# Side-chain swaps in a nanobody against a fission yeast 24 kDa subunit homolog

## The starting design

The starting design was a 122-residue nanobody (VHH), modelled against the mitochondrial NADH-ubiquinone oxidoreductase 24 kDa subunit homolog C11E3.12 of Schizosaccharomyces pombe. It sat across helices and loops in the N-terminal part of the target. Nothing was tested at the bench: all structures and changes in binding were computed.

Target sequence: MKPIRFFKPENLQLAKAILARYPLRFQSAALVPLLDLAQRQHGTWIPPTAMYEIASLAGVSIDYVHSLILAYPNDFFWRPKKPRVRICNSWMCQQAAEEQGNSNWDSQCRSVATKYGFDVENTGCLGNCFQGPAMWINDKIYGVNTKEKLVDIMEALTQKKN

Starting nanobody: EVQLVESGGGLVQPGGSLRLSCAASGFTFSDYAMGWFRQAPGQEREFVALITWSGGATDYEDSAKGRFTISRDNAKNTVYLQMNSLKPEDTGVYFCAASWGLFLDSRGYQYWGQGTQVTVSS

Predicted complex (target, then binder):
Amino acid sequence: MKPIRFFKPENLQLAKAILARYPLRFQSAALVPLLDLAQRQHGTWIPPTAMYEIASLAGVSIDYVHSLILAYPNDFFWRPKKPRVRICNSWMCQQAAEEQGNSNWDSQCRSVATKYGFDVENTGCLGNCFQGPAMWINDKIYGVNTKEKLVDIMEALTQKKN
Amino acid sequence: EVQLVESGGGLVQPGGSLRLSCAASGFTFSDYAMGWFRQAPGQEREFVALITWSGGATDYEDSAKGRFTISRDNAKNTVYLQMNSLKPEDTGVYFCAASWGLFLDSRGYQYWGQGTQVTVSS
């Protein structure tokens, strides 16, 4: 009858030390540091197993833990961030694609990016349209003028070959 | 197999004292917070006292404050409840319990002893 286990042994001891800094009737004050520790252990987000163990250690409900994660959406994430591509559809980027003979450029980019597991959406001007066609891949702006260049970028970001 | 075995209960006059002990086995005792609960006939188990994993902090239900002291000896895998200035309303079955975390509610406890009877009668 053991609780759900998430924390590695060293981090479990740190979690208990964090809890020890707060009054026994106010253990909810320790939740933000505990969530930070859990996210650091897991990488970039907080899985349900971590939420359950934190709730168990601190004597609070799982709903309270989840609501706290939602209250800090810039700091805590409760699911992995899916990688995405934002394709510039400004008239300058459309013109650049047409000049290169790529009348179906948007479709080609979508096909390639989806194959590598990226979500695809359109966006307005990204400030790089004179090097167009432009796109935002995760958090970087790229000027991508061939399918081959897009594939090279996608392979480098995912270590995956087409 | 996890076991928690209480001892030290009995009959005592009002104003008297008892010391309860709870011997633990079958799990890593120092990984668990420990609590004492009491149950009077026809009543639900109610929280009495809590002690943290290392023994560094304790908490008590309001009527026990100043009269009861929870302690633990992790080397002996034992938790204690010293009960002083006992009152008839303290009468009941006292249970030792273990929890992964810091709960003031019986539903947060994973392991339970069989209980020891404490009777305070005039």
């Amino acid at each position: 009858m053991k609780p759900i286990r998430f924390f590695k042994p060293e981090n479990l001891q740190l979690a208990k030390a964090i809890l020890a800094r707060y009054p026994l009737r106010f253990q909810s004050a320790a939740l933000v540091p505990l969530l930070d520790l859990a996210q650091r252990q897991h990488g970039t987000w907080i899985p349900p197993t971590a939420m359950y163990e934190i709730a168990s250690l601190a004597g609070v409900s799982i709903d309270y833990v989840h609501s706290l994660i939602l209250a800090y959406p810039n700091d805590f994430f409760w699911r992995p961030k899916k990688p995405r591509v934002r394709i510039c559809n400004s008239w300058m980027c459309q013109q650049a694609a047409e000049e290169q003979g790529n009348s179906n450029w948007d479709s080609q980019c979508r096909s390639v990016a989806t194959k590598y597991g990226f979500d695809v959406e359109n966006t307005g001007c990204l400030g790089n349209c004179f090097q167009g066609p432009a796109m935002w891949i995760n958090d970087k702006i790229y000027g991508v003028n061939t399918k081959e260049k897009l594939v090279d970028i996608m392979e480098a970001l995912t270590q995956k070959k087409n | 197999e996890v076991q928690l075995v209480e001892s030290g209960g009995g009959l005592v006059q009002p104003g008297g004292s008892l010391r309860l002990s709870c011997a633990a086995s079958g799990f890593t005792f120092s990984d668990y917070a420990m609590g004492w609960f009491r149950q009077a006939p026809g009543q639900e188990r109610e929280f009495v006292a809590l002690i943290t994993w290392s023994g560094g902090a304790t908490d008590y239900e309001d009527s026990a404050k100043g009269r009861f002291t929870i302690s633990r000896d992790n080397a002996k895998n034992t938790v204690y409840l010293q009960m002083n200035s006992l009152k008839p309303e303290d009468t009941g079955v006292y249970f030792c319990a273990a929890s992964w975390g810091l709960f003031l509610d019986s539903r947060g406890y994973q392991y339970w002893g069989q209980g020891t009877q404490v009777t305070v009668s005039s």

Residues are numbered sequentially along each chain, without an antibody numbering scheme.

In the binder's CDR2, Thr52, Ala57 and Asp59 gathered around target Leu24, while Trp53 lay against target Lys16 and Leu19. Target Arg25 formed a salt bridge with Asp59 and a hydrogen bond with the backbone of framework Tyr60, although the like charge of binder Lys65 was close by. In CDR1, the backbone of Asp31 hydrogen-bonded to target Lys16.

In CDR3, Trp100 nestled among target Pro3, Arg5, Leu12 and Leu57 and hydrogen-bonded to Glu53. Binder Leu102 met target Gln27 and shared a main-chain hydrogen bond with Leu57. Next along the loop, Phe103 covered target Ser56 and Gly59, and Leu104 leaned on target Arg25. Each variant was built on the current lead, the best design up to that point, and compared with it.

## T58M

The CDR2 swap T58M was predicted to leave binding about the same. Threonine only grazed target Leu24, and methionine did no more, so the longer, less polar side chain found no new surface to cover. The starting design remained the current lead.

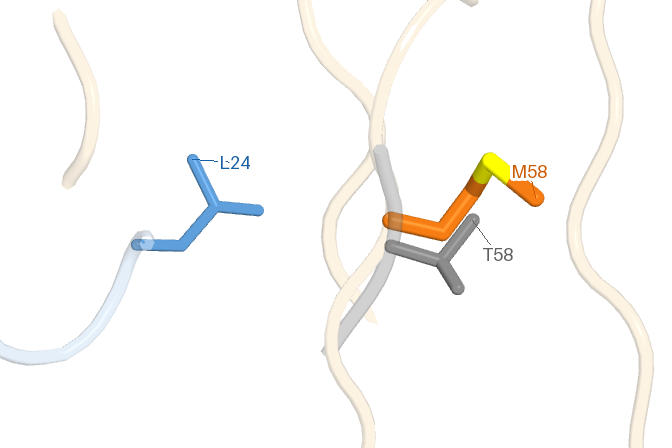
T58M beside target Leu24, with the old side chain in gray, the new one in orange and the target in blue. Here and below, any dashes link polar atoms that lie close in one sampled model; the text goes by what most predictions agree on, which may be fewer bonds.

## L104I

In CDR3, L104I was predicted to weaken binding greatly. Leucine had rested against target Arg25, but with isoleucine the nanobody could not be placed reliably, leaving no new contacts to interpret. The two residues are isomers, which points to shape: isoleucine branches next to the backbone and may have fitted this part of the loop poorly. The swap was dropped.

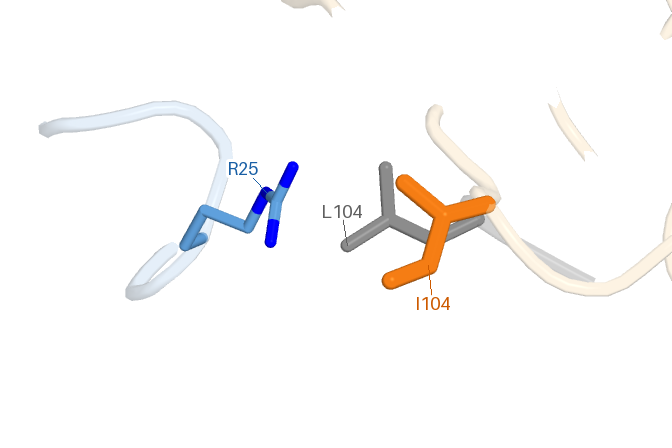
The L104I swap, shown with target Arg25.

## L104F

Predicted binding strengthened with L104F. Where leucine had reached only target Arg25, phenylalanine contacted both Arg25 and Leu24. A flat ring can lie along an arginine side chain while covering a neighbouring leucine, and this broader contact probably explained the gain. The variant became the current lead.

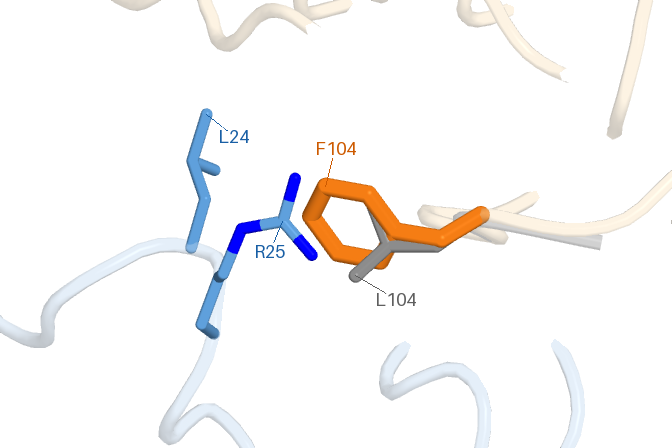
L104F with target Leu24 and Arg25.

## F103T/Q110D

The paired CDR3 swaps F103T/Q110D were predicted to weaken binding. Phe103 had covered target Ser56 and Gly59, whereas the smaller threonine merely brushed Gly59. Position 110 exchanged a marginal contact with target Met1 for an equally faint one with Pro3.

Elsewhere, binder Tyr32 came against target Pro3 and binder Leu102 gained a main-chain hydrogen bond with Gly59, but these did not compensate. Loss of the ring was a plausible cause, although its effect could not be separated from that of the added charge. Neither swap was kept.

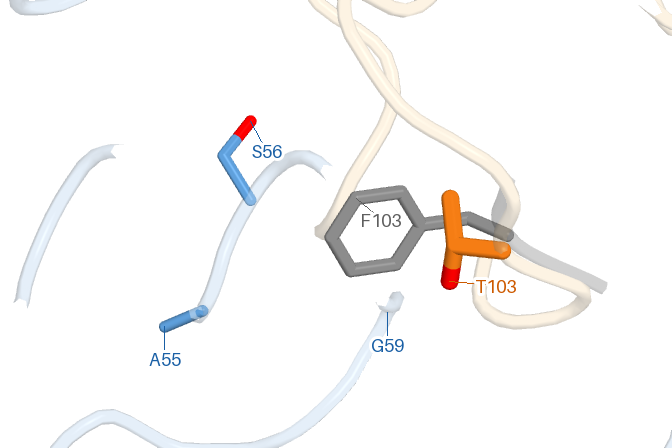
F103T with target Ala55, Ser56 and Gly59.

## T58W

T58W made no appreciable difference to predicted binding. Even tryptophan only skimmed target Leu24, as threonine had. Binder Leu102 gained contact with Leu24, while binder Asp59 lost its close packing against target Arg25. Together with T58M, this suggested that position 58 lay at the tolerant rim of the interface, and threonine was retained.

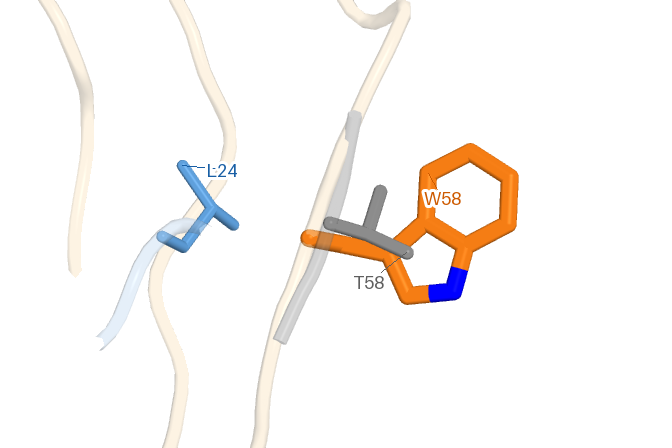
T58W alongside target Leu24.

## W53D/L102S

A large loss of binding was predicted for W53D/L102S, which altered CDR2 and CDR3 together. In the current lead, Trp53 lay against target Lys16 and Leu19, and Leu102 against target Gln27, with its backbone bonded to Leu57. The variant had no dependable docked arrangement. Both swaps replaced a hydrophobic side chain with a small polar one, presumably removing useful packing, but the loss could not be assigned to either alone. Both were discarded.

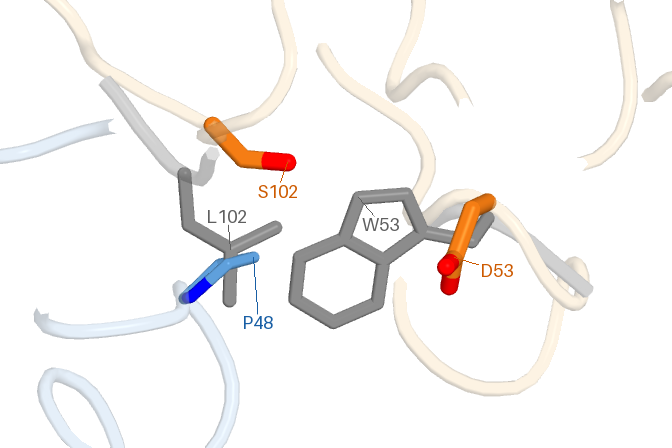
W53D/L102S with target Pro48, the previous binder superposed on the new pose.

## A57S/Q110N

Combining a CDR2 and a CDR3 swap, A57S/Q110N was predicted to strengthen binding. Ser57 kept the contact that alanine had made with target Leu24. Whereas Gln110 had scarcely reached target Met1, Asn110 hydrogen-bonded to its backbone through both main chain and side chain. Binder Tyr32 also settled against target Pro3.

The shorter amide may have suited a close approach to the target's N-terminus, although neither swap was examined alone and the credit belonged to the pair. Both joined Phe104 in the current lead.

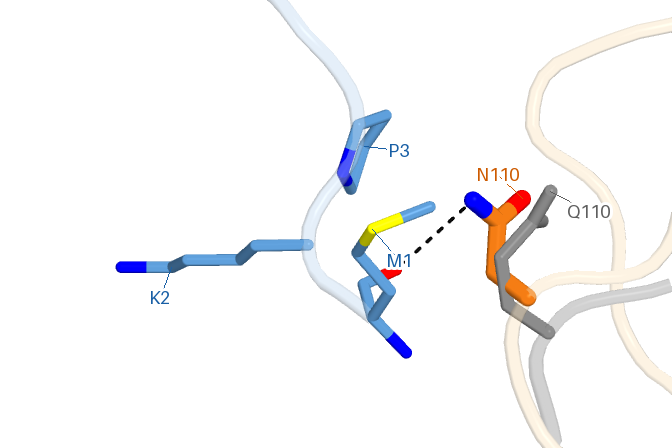
Q110N with target Met1, Lys2 and Pro3.

## F103M

With F103M, predicted binding was essentially unchanged. Methionine covered target Ser56 and Gly59 just as phenylalanine had, suggesting that a sizeable nonpolar side chain could serve here without being aromatic. The current lead kept Phe103.

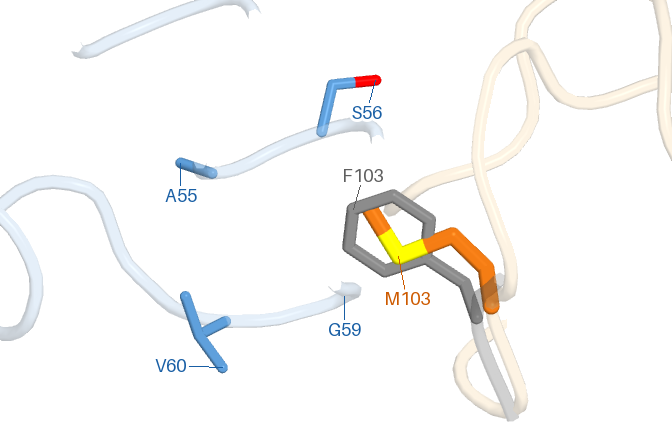
F103M with target Ala55, Ser56, Gly59 and Val60.

## F103Y

F103Y was predicted neither to strengthen nor to weaken binding noticeably. Tyrosine preserved the ring's contacts with target Ser56 and Gly59 and added hydrogen bonds to the backbone of Ala55 and Ser56, while binder Trp100 gained packing against target Glu53. The added contacts brought no evident benefit, perhaps because polar groups must give up bonds to water before pairing with each other. The swap was not carried forward.

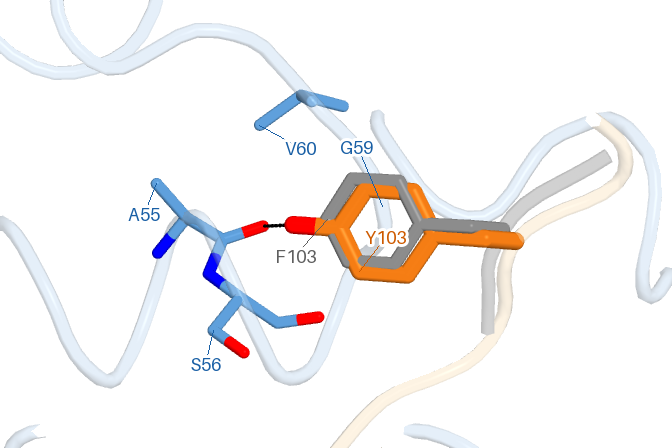
F103Y near target Ala55, Ser56, Gly59 and Val60.

## D59Y

The CDR2 swap D59Y was predicted to weaken binding severely. Aspartate had lain against target Arg25 and formed a salt bridge with it; with tyrosine, the position of the nanobody became uncertain. Removing the negative charge probably left Arg25 without its partner, though the bulk of the ring may also have interfered. Asp59 stayed.

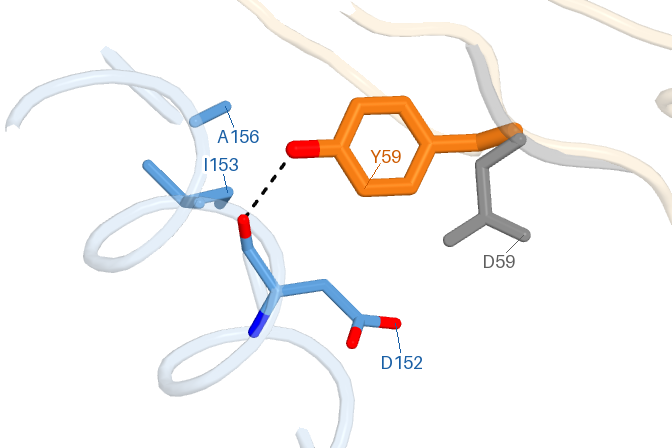
D59Y with target Asp152, Ile153 and Ala156, the previous binder superposed on the new pose.

## F103W

Stronger binding was predicted for F103W. Tryptophan maintained phenylalanine's contacts with target Ser56 and Gly59, hydrogen-bonded to the Ser56 backbone and extended to Val60. Binder Leu102 also gained contact with target Leu24.

Since tyrosine had bonded to the same stretch of backbone without benefit, the larger ring's reach to hydrophobic Val60 seemed the likelier explanation. This variant became the current lead.

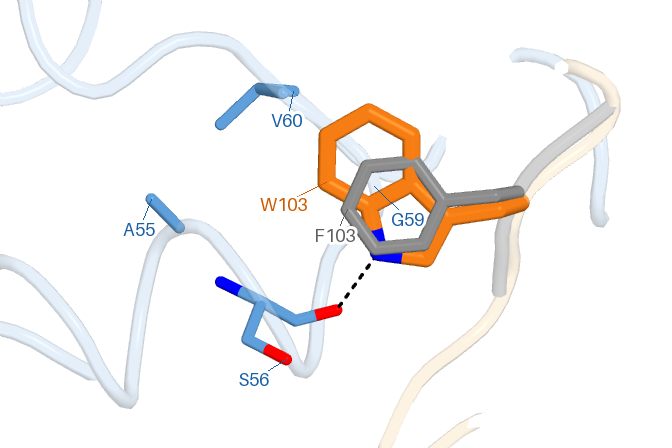
F103W beside target Ala55, Ser56, Gly59 and Val60.

## L102I

L102I left predicted binding about where it was. Like leucine, isoleucine contacted target Leu24 and Gln27 and held the main-chain hydrogen bond with Leu57. A new contact between binder Tyr111 and target Met1 made no clear difference. The same exchange that had been so costly at position 104 was thus tolerated here, but it offered no advantage and Leu102 was retained.

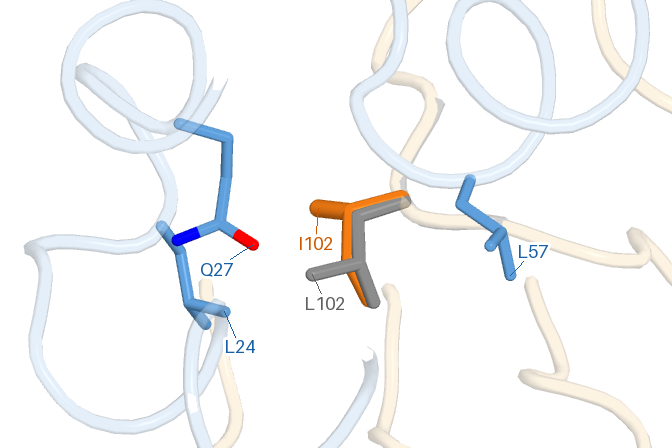
L102I with target Leu24, Gln27 and Leu57.

## W53Q

The single swap W53Q was predicted to weaken binding sharply. Tryptophan had spanned Lys16 and Leu19 on a target helix, and no trustworthy complex emerged with glutamine. A flexible amide probably could not replace the broad ring against the leucine and the aliphatic part of the lysine. The swap was rejected, and it suggested that losing Trp53 could by itself have accounted for the W53D/L102S result.

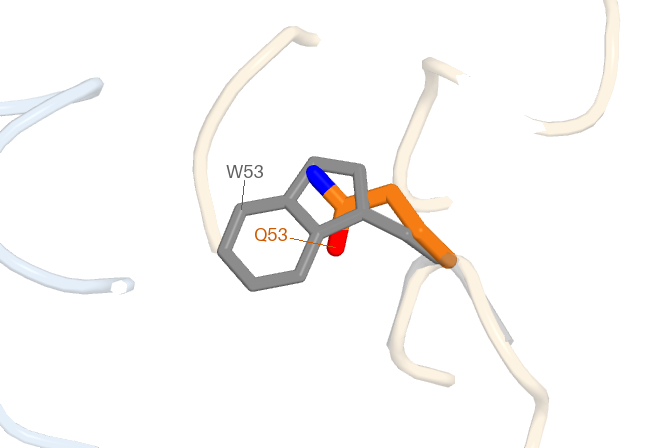
W53Q with the previous binder superposed on the new pose and no target residue near enough to draw.

## W100N/L102Y

Predicted binding fell steeply with the CDR3 pair W100N/L102Y. Trp100 had contacted target Pro3, Arg5, Leu12 and Leu57 and hydrogen-bonded to Glu53, while Leu102 had lain against target Leu24 and Gln27. The variant could not be docked with any certainty. Asparagine may have left the tryptophan's site underfilled, or tyrosine may have crowded its neighbours, and the two effects could not be told apart. The current lead was unchanged.

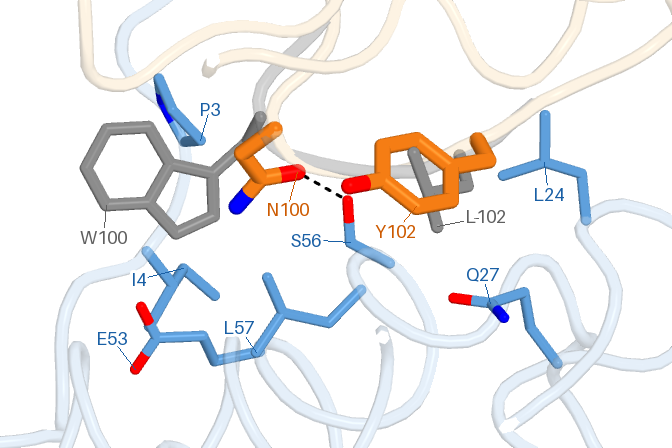
W100N/L102Y with target Pro3, Ile4, Leu24, Gln27, Glu53, Ser56 and Leu57.

## The final design: A57S/F103W/L104F/Q110N

The best design of the series carried A57S/F103W/L104F/Q110N. It was predicted to bind far more strongly than the starting nanobody, and its interface was modelled with confidence.

Final nanobody: EVQLVESGGGLVQPGGSLRLSCAASGFTFSDYAMGWFRQAPGQEREFVALITWSGGSTDYEDSAKGRFTISRDNAKNTVYLQMNSLKPEDTGVYFCAASWGLWFDSRGYNYWGQGTQVTVSS

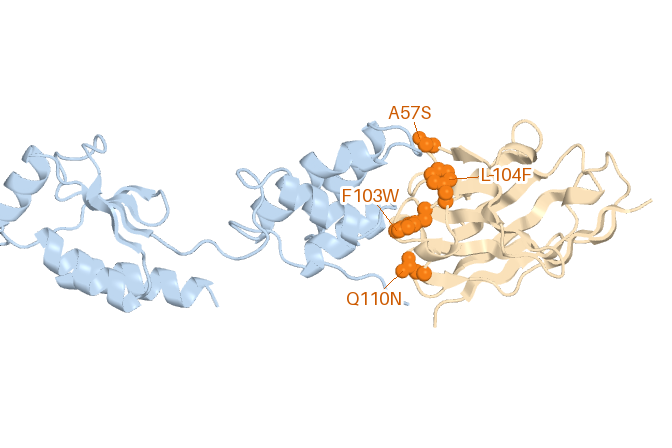
The whole final complex, with the target in pale blue, the binder in pale orange and the side chains that differ from the start as orange spheres.

## What the predictions favored

The predictions favored large aromatic side chains spread over several patches of the target. Binder Trp53 covered target Lys16 and Leu19, Trp103 reached across Ser56, Gly59 and Val60, and Phe104 lay on Leu24 and Arg25. Binder Trp100 bridged the target's N-terminal loop and nearby helices, although it was only ever replaced as part of a pair.

Around these rings, the preferred binder had an aspartate at 59 to pair with target Arg25, and leucine or isoleucine at 102, with its backbone bonded to target Leu57. Asn110, bonded to target Met1, was favored in combination with the small Ser57 beside target Leu24.

Extra bulk at binder position 58 gave no predicted benefit, nor did methionine or tyrosine over phenylalanine at 103. The changes to avoid were a smaller polar residue at 53, tyrosine in place of the acid at 59 and β-branched isoleucine at 104. On the less direct evidence of paired swaps, the predictions also disfavored small polar side chains at 100, 102 and 103.